Reading a mixed-charge surface: a nanobody against a nucleotide-binding domain protein

The surface to picture is a patch built from helices, strands and loops, including the start of the chain, where acidic, basic and greasy side chains sit close together. It belongs to a CobQ/CobB/MinD/ParA nucleotide binding domain-containing protein, and the binder laid across it was a nanobody of 117 residues. All structures and outcomes here are computed: each effect was read from how a structure prediction model rated the interface, and no experiment has confirmed any of them.

Target sequence: MEFSGSLVNKGFTIAVSGKGGVGKTGLSALLIRCLSRKGYVLAIDADPDSNLPHALGMTVRKSVGDIRETIMHAPARSPEAANKGGAFQTALHEIVEEGDNNIDLLVMGRPEGEGCYCPVNNILRQVIDAKANSYDFTVIDCEAGLEHLSRRTTRDVDLMIAVSDATWNGLLTAKRVKDLAKELVVNFSEVMLIANKVTDETRPGLERMVQENGLEITAYVPYDPQIALADALGKPIIELPEDSPASIAVVQVCEKISERATR
Starting nanobody: QVQLVESGGGLVQSGDSLRLSCTASGRSFSRYRMGWYRQAPGKRRELVADIFGDVRTRYADSVKGRFTISRDNTKDTVYLQMNSLKPEDTAVYYCNAYHPARDKDYWGKGTQVTVSS

Predicted structure:
Amino acid sequence: MEFSGSLVNKGFTIAVSGKGGVGKTGLSALLIRCLSRKGYVLAIDADPDSNLPHALGMTVRKSVGDIRETIMHAPARSPEAANKGGAFQTALHEIVEEGDNNIDLLVMGRPEGEGCYCPVNNILRQVIDAKANSYDFTVIDCEAGLEHLSRRTTRDVDLMIAVSDATWNGLLTAKRVKDLAKELVVNFSEVMLIANKVTDETRPGLERMVQENGLEITAYVPYDPQIALADALGKPIIELPEDSPASIAVVQVCEKISERATR
Amino acid sequence: QVQLVESGGGLVQSGDSLRLSCTASGRSFSRYRMGWYRQAPGKRRELVADIFGDVRTRYADSVKGRFTISRDNTKDTVYLQMNSLKPEDTAVYYCNAYHPARDKDYWGKGTQVTVSS
């Protein structure tokens, strides 16, 4: 009996970018939680200065950086040294950390030592090519800049979310990321700007400045004292109450994403 | 590894209903995308329906509105409710479990569904 195997379903890939301190990783965790109720989610921790595993309440055994380091130092006549690309692809399937509630996690890590400088965007592209079609959604928690969003990598990203805090300088930085993505002639379906940690006191002035300068903000996520408390106590952000202000706002973002993924 | 056992197939008349069941043995049933495929004689196996996570479902156009996939993670079982059956639905129906983290498929032995006019 011949089988065609399972149908390959092209997943929807989201890159979340933001400067340190804007709450990007917490936003990513809440988004992943919401999307996991709609399908299988691959979370990718691609920011060595963030802690997406902790935000998701997950532990990680090995990173992508670890397996590339092992393969790069394989004995010269070993099968791994002869076919480093194939060995890497095989090892990726083994290091995915399986979570609860339809969330799997992959950590890119930071290669350590000499000769471990691989272009992060090239490695991330290999990961996306290998894994993203196996999931309904892939959420990549990225560094602030475009170091991992090259012309080759961003071709496979359906949505870019640039996260800013509720400051004018933060919004300008996020706008530069959006503008640079357009200049790189990348194949985005859409780019969203999200202002995070917005308060009742700052929102009217922020909205005025946004309008005066021709920015388009897709969503305002309120400052949430329960996130600050969770961070202080070392609690995973994914456990944030569903009725907290940030949780409610992120659900609305998640619905917009889900609608675009189905069109 | 997981083993899949289908049941509920049989011979029915056009317009009848059948409910297929597939019970999985093995660990972590909730981790799998579960699906039903079918293969008529001389044809390639085709997706009928699959289900991820909570209730996200996908259906072949030829069965939309007539078939419903569901799962019960407490019983490690996936179901296919087939209503308004047509002779064109005659096939061997296979249960599939796909593990996205490991990129692995598992298949049942299949159950025959025959719809007479």

Both chains are numbered straight along the sequences shown. On the target, the acids are E94, E98, D100, D104 and D136, the bases R37, K38 and K131, and the greasy or aromatic residues include F3, L7, Y40, V96 and Y135. The nanobody met them mostly with its three binding loops. The incumbent was always the best design so far, and each new design was built on it.

1. The first design made one edit to the starting nanobody, P100Q, in the third loop. Introducing it was predicted to lower binding to the target. The model could not place either version reliably, so there were no contacts to compare. Glutamine is polar and more flexible than proline, which may have mattered, but the contacts don't explain the result. The starting nanobody remained the incumbent.

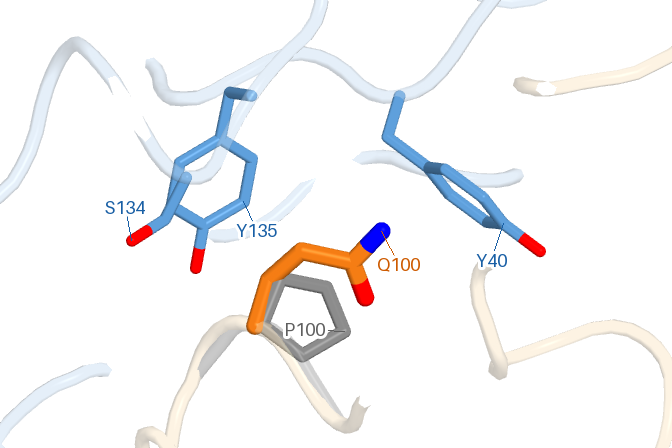
Close-up of P100Q near target residues Y40, S134 and Y135, with the old side chain in gray, the new one in orange and the target in blue. Only one of the repeated predictions is pictured each time, with dashes for its possible hydrogen bonds; some don't hold up in repeat predictions, and the text doesn't count them.

2. The same position was edited again, this time to a greasy residue: P100L. After this edit, the binder was predicted to bind about as before. Again neither version had a dependable placement, so the model gave no contacts to account for the tie. The incumbent stayed.

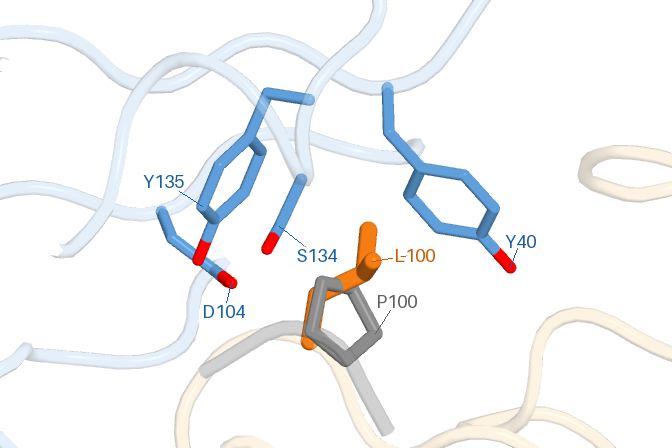
Close-up of P100L near target residues Y40, D104, S134 and Y135.

3. Next came D103G, a little further along the third loop. Swapped in, it gave what was predicted to be a stronger binder. The complex now had a usable pose, in which G103 only grazed the target's H93. The edit removed a negative charge from a loop that meets a patch holding several acids, and less repulsion is a plausible reason. D103G was carried forward in the new incumbent.

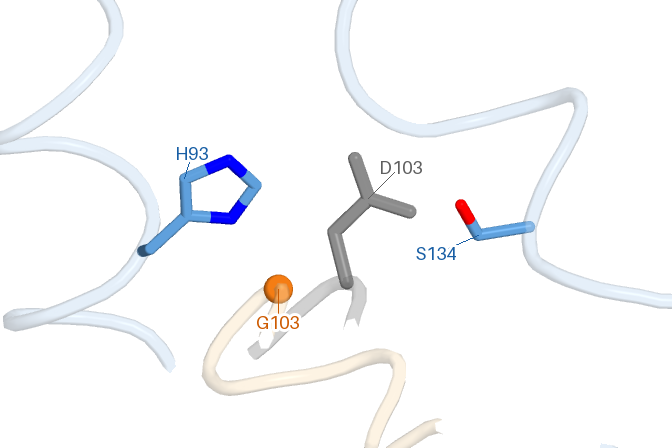
Close-up of D103G near target residues H93 and S134.

4. The next design combined R33F/P100K/R102N, one edit in the first loop and two in the third. Introducing them together was predicted to lower binding by a large margin. In the incumbent, R33 lightly met N133 and S134. P100 packed against Y135 and hydrogen-bonded through its own backbone to K131, while the R102 side chain paired with E98 and reached the backbone of H93 and V96. No reliable contacts remained for the edited residues. Lysine at 100 would put a positive charge near K131, perhaps part of the trouble, but the three edits can't be separated. The incumbent stayed.

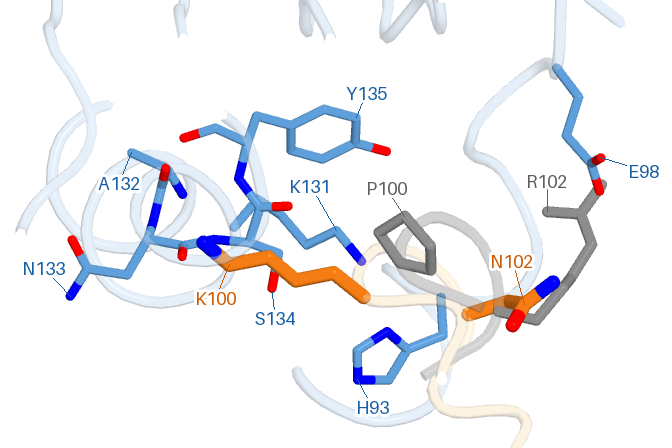
Close-up of P100K and R102N, laid onto the earlier design's pose, near target residues H93, E98, K131, A132, N133, S134 and Y135.

5. F52R put a charge in the second loop. After it, the binder was predicted to bind more loosely. F52 had rested against the target's Y40, S134, Y135 and D136, and R52 had no dependable contacts at all. Arginine probably could not replace the aromatic ring's packing in this setting, even with D136 nearby. The incumbent stayed.

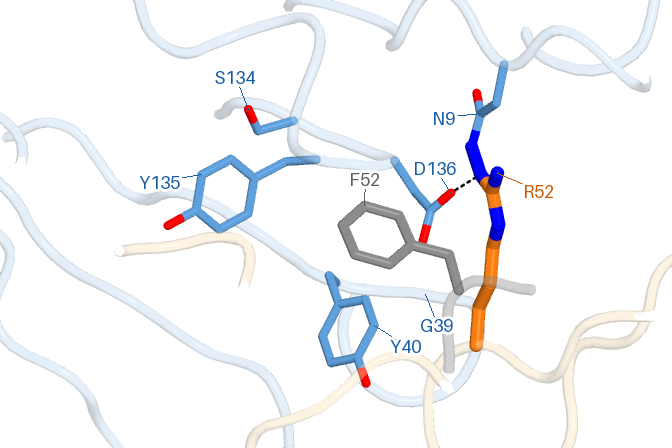
Close-up of F52R near target residues N9, G39, Y40, S134, Y135 and D136.

6. R102Q tested one of the third loop's arginines alone. Swapped in, it was predicted to bind about as well as the incumbent. The side chain's salt bridge with E98 and its bonds to the backbone of H93 and V96 disappeared, leaving a hydrogen bond from Q102's own backbone to H93. The whole pose also shifted: R56 gained packing on K38, while F52 lost S134 and Y135, and R58 lost N9. The shift may have offset some of the loss, though the contacts don't settle it. The incumbent stayed.

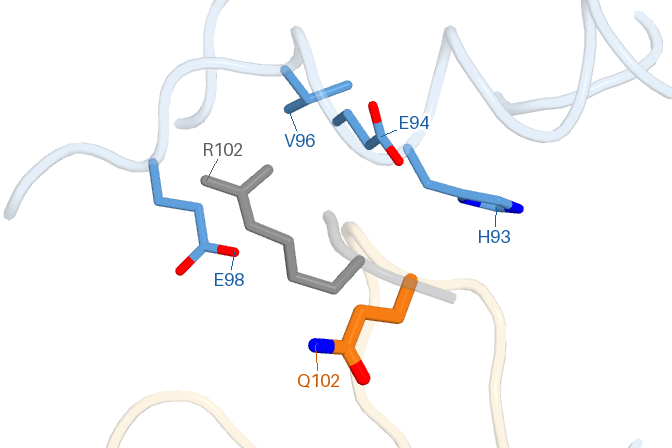
Close-up of R102Q near target residues H93, E94, V96 and E98.

7. V55G trimmed a side chain in the second loop. Introducing it was predicted to lower binding. V55 had packed on the target's K38, and G55 showed no reliable contact. Glycine has no side chain to cover that lysine, which is the likely reason. The incumbent stayed.

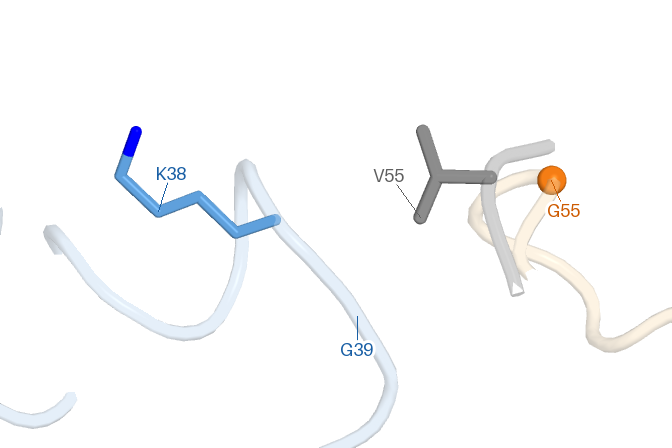
Close-up of V55G, laid onto the earlier design's pose, near target residues K38 and G39.

8. S30E/R31F/R102P changed two neighbors in the first loop and one residue in the third. After these edits, the binder was predicted to bind far more loosely. S30 and R31 had each hydrogen-bonded through their backbones to Y40. The R31 side chain had also paired with E98 and bonded to the backbone of G99, and R102 had its own salt bridge with E98. All of that lost its dependable placement. Together the edits removed two positive charges from beside E98 and added a negative one, which probably suited this acidic corner badly, though no single edit can be blamed. The incumbent stayed.

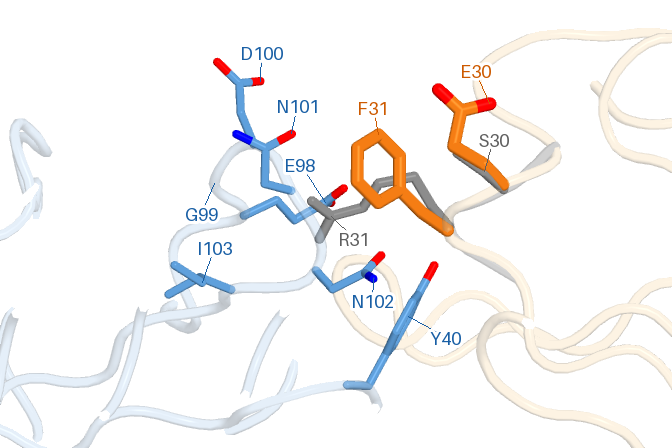
Close-up of S30E and R31F, laid onto the earlier design's pose, near target residues Y40, E98, G99, D100, N101, N102 and I103.

9. R31L/G53T/D105S touched all three loops. Swapped in together, they gave what was predicted to be a much weaker binder. R31 had the E98 and G99 contacts just described, while G53 sat lightly by Y40 and D105 by M1. None of the replacements had a reliable contact. Leucine cannot pair with E98, a likely contributor, but the design doesn't isolate it. The incumbent stayed.

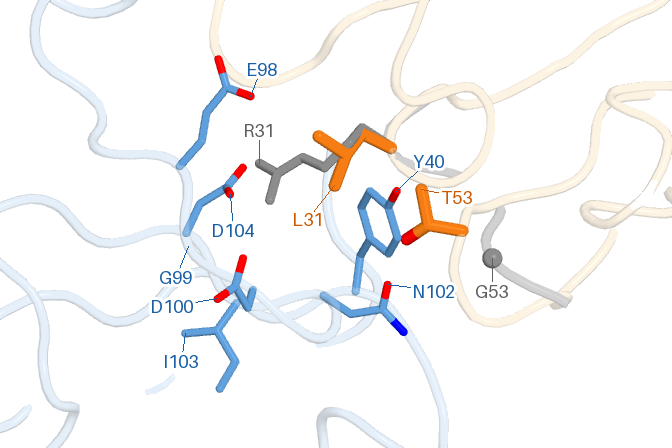
Close-up of R31L and G53T, laid onto the earlier design's pose, near target residues Y40, E98, G99, D100, N102, I103 and D104.

10. S28D/R56V/H99R placed one edit in each loop. Introducing them together was predicted to raise binding. Position 28 had no steady contact before or after. R56 had paired with D136; V56 packed on K38 instead, and R33 took up a salt bridge with D136. H99 had hydrogen-bonded to E98, and R99 formed a salt bridge with it. The pose moved, costing R31 its salt bridge with E98 and F52 its packing on S134 and Y135. A full positive charge facing E98 may have helped, but the credit belongs to the group. All three edits joined D103G in the new incumbent.

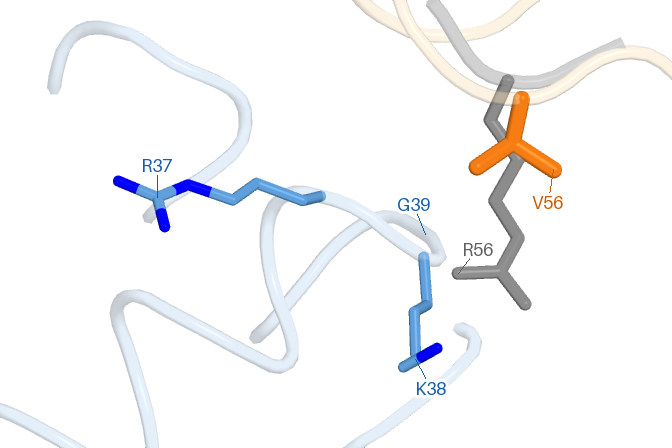
Close-up of R56V, with the old binder laid onto the new pose, near target residues R37, K38 and G39.

11. R99H/A101I/D105I reworked the third loop, returning position 99 to histidine. After these edits, the binder was predicted to bind more loosely. R99 gave up its salt bridge with E98, and H99 packed on Y40. A101 had packed on V96 and E98, with backbone hydrogen bonds to K131 and Y135; I101 packed on Y40, S134 and Y135 instead. D105's light touch on G5 and S6 vanished. With the shifted pose, R102 gained a salt bridge with the target's D104, but Y98 lost S134. Losing the charge opposite E98 may have contributed, alongside the other changes. The incumbent stayed.

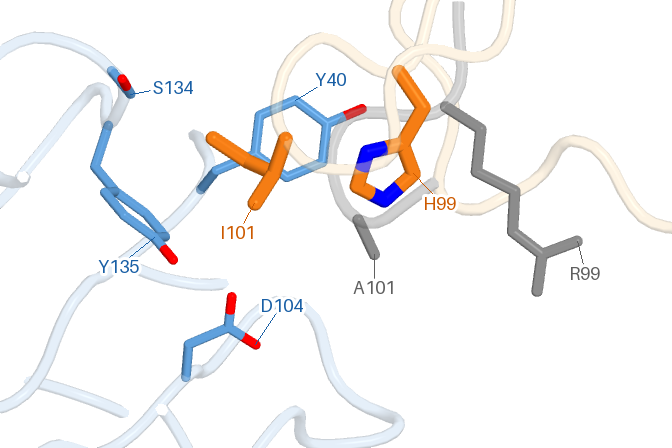
Close-up of R99H and A101I, with the old binder laid onto the new pose, near target residues Y40, D104, S134 and Y135.

12. F52V returned to the second loop. Swapped in, it gave what was predicted to be a far stronger binder. F52 had packed on G39 and Y40. V52 kept Y40, added N102, and made a backbone hydrogen bond to N102, while the R58 side chain gained a bond to the backbone of L7. A smaller greasy residue may simply have let the loop settle closer. F52V was carried forward with the four earlier edits.

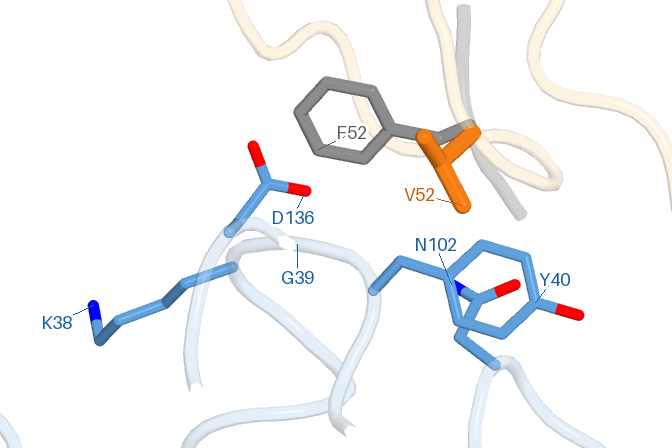
Close-up of F52V near target residues K38, G39, Y40, N102 and D136.

13. A101S/R102L/D105P brought three changes to the third loop. Introducing them was predicted to lower binding by a large margin. S101 still packed on V96 and E98 and gained a hydrogen bond to E98, and P105 packed on L7. L102, however, only brushed H93, without R102's salt bridge to E98 or its bonds to the backbone of H93 and V96. Y37 also lost S6. Leucine is neither charged nor polar, a poor match for E98, although the drop belongs to all three edits. The incumbent stayed.

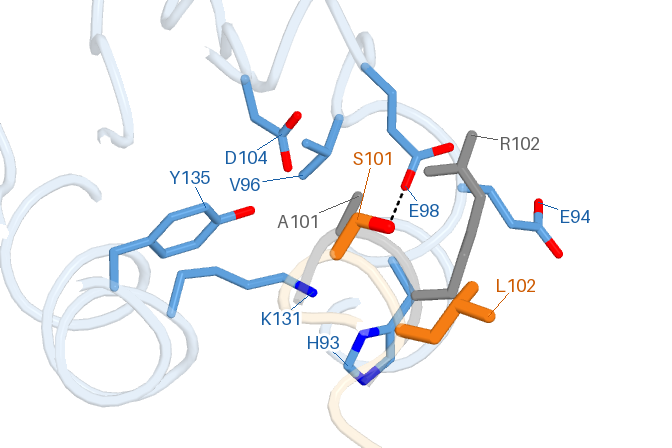
Close-up of A101S and R102L near target residues H93, E94, V96, E98, D104, K131 and Y135.

14. R58K/N96T/A101H spanned the second and third loops. After these edits, the binder was predicted to bind far more loosely. R58's bond to the backbone of L7, N96's light touch on S6 and A101's contacts with V96, E98, K131 and Y135 all lost their reliable placement. Histidine is much bulkier than alanine and may not have fitted at 101, but this design can't single it out. The incumbent stayed.

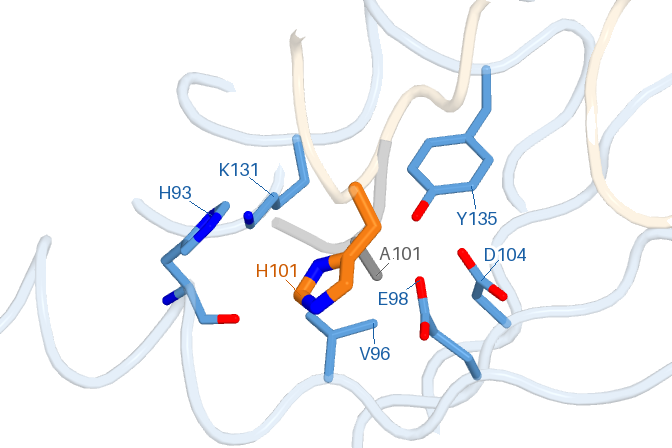
Close-up of A101H near target residues H93, V96, E98, D104, K131 and Y135.

15. R58Q tested position 58 by itself. Swapped in, it was predicted to bind about as well as the incumbent. Q58 lost the bond to the backbone of L7 and lay lightly against S6, V8 and N9, while R45 and W107 lost their packing on F3. Glutamine is still polar, which may be enough at this edge. The incumbent stayed.

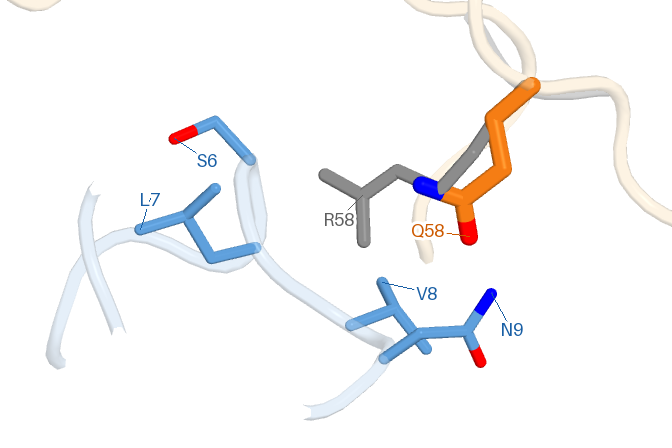
Close-up of R58Q near target residues S6, L7, V8 and N9.

16. A101Y placed a large aromatic residue at 101, alone. Introducing it was predicted to lower binding by a large margin. Alanine's packing on V96 and E98 and its backbone bonds to K131 and Y135 gave way to no dependable placement. Tyrosine's size is the likely problem where alanine sat so close to the target. The incumbent stayed.

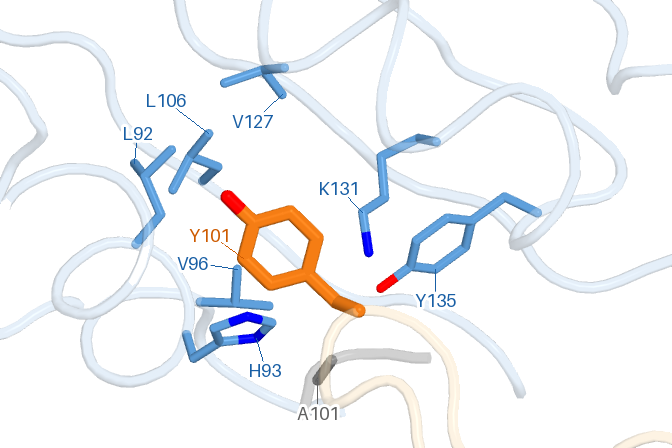
Close-up of A101Y near target residues L92, H93, V96, L106, V127, K131 and Y135.

The best design overall was therefore the one completed by F52V, carrying S28D, F52V, R56V, H99R and D103G. It was predicted to bind far better than the starting nanobody.

Best design: QVQLVESGGGLVQSGDSLRLSCTASGRDFSRYRMGWYRQAPGKRRELVADIVGDVVTRYADSVKGRFTISRDNTKDTVYLQMNSLKPEDTAVYYCNAYRPARGKDYWGKGTQVTVSS

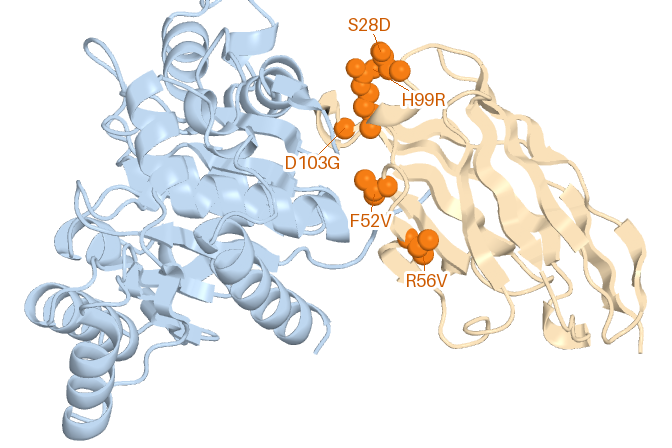
The whole final complex, with the target in pale blue, the binder in pale orange, and the side chains that differ from the start as orange spheres.

What does this target want from a binder? The predictions favor positive charge facing its acids: in the best design, R99 and R102 paired with E98, and R33 with D136. R31 packed on E98 and bonded to the backbone of G99, and both designs that replaced it were predicted to fare much worse, though always with other edits. Position 102 was more forgiving than its contacts suggest, since glutamine alone was tolerated in an earlier background.

The second loop favored compact, greasy side chains. Valine at 52 was predicted to be far better than phenylalanine, and arginine there worse; valine at 55 covered R37 and K38, and glycine lost ground. In the third loop, position 101 called for something small: tyrosine alone was strongly unfavorable, and isoleucine, histidine and serine appeared only in losing groups. Proline at 100 was worth keeping, since no replacement improved on it, and glycine at 103 was preferred to aspartate. Position 58 could be arginine or glutamine.

The things to avoid, then, are bulk at 101, a charge at 52, an empty space at 55, and, with less certainty, stripping arginines from the side that faces E98.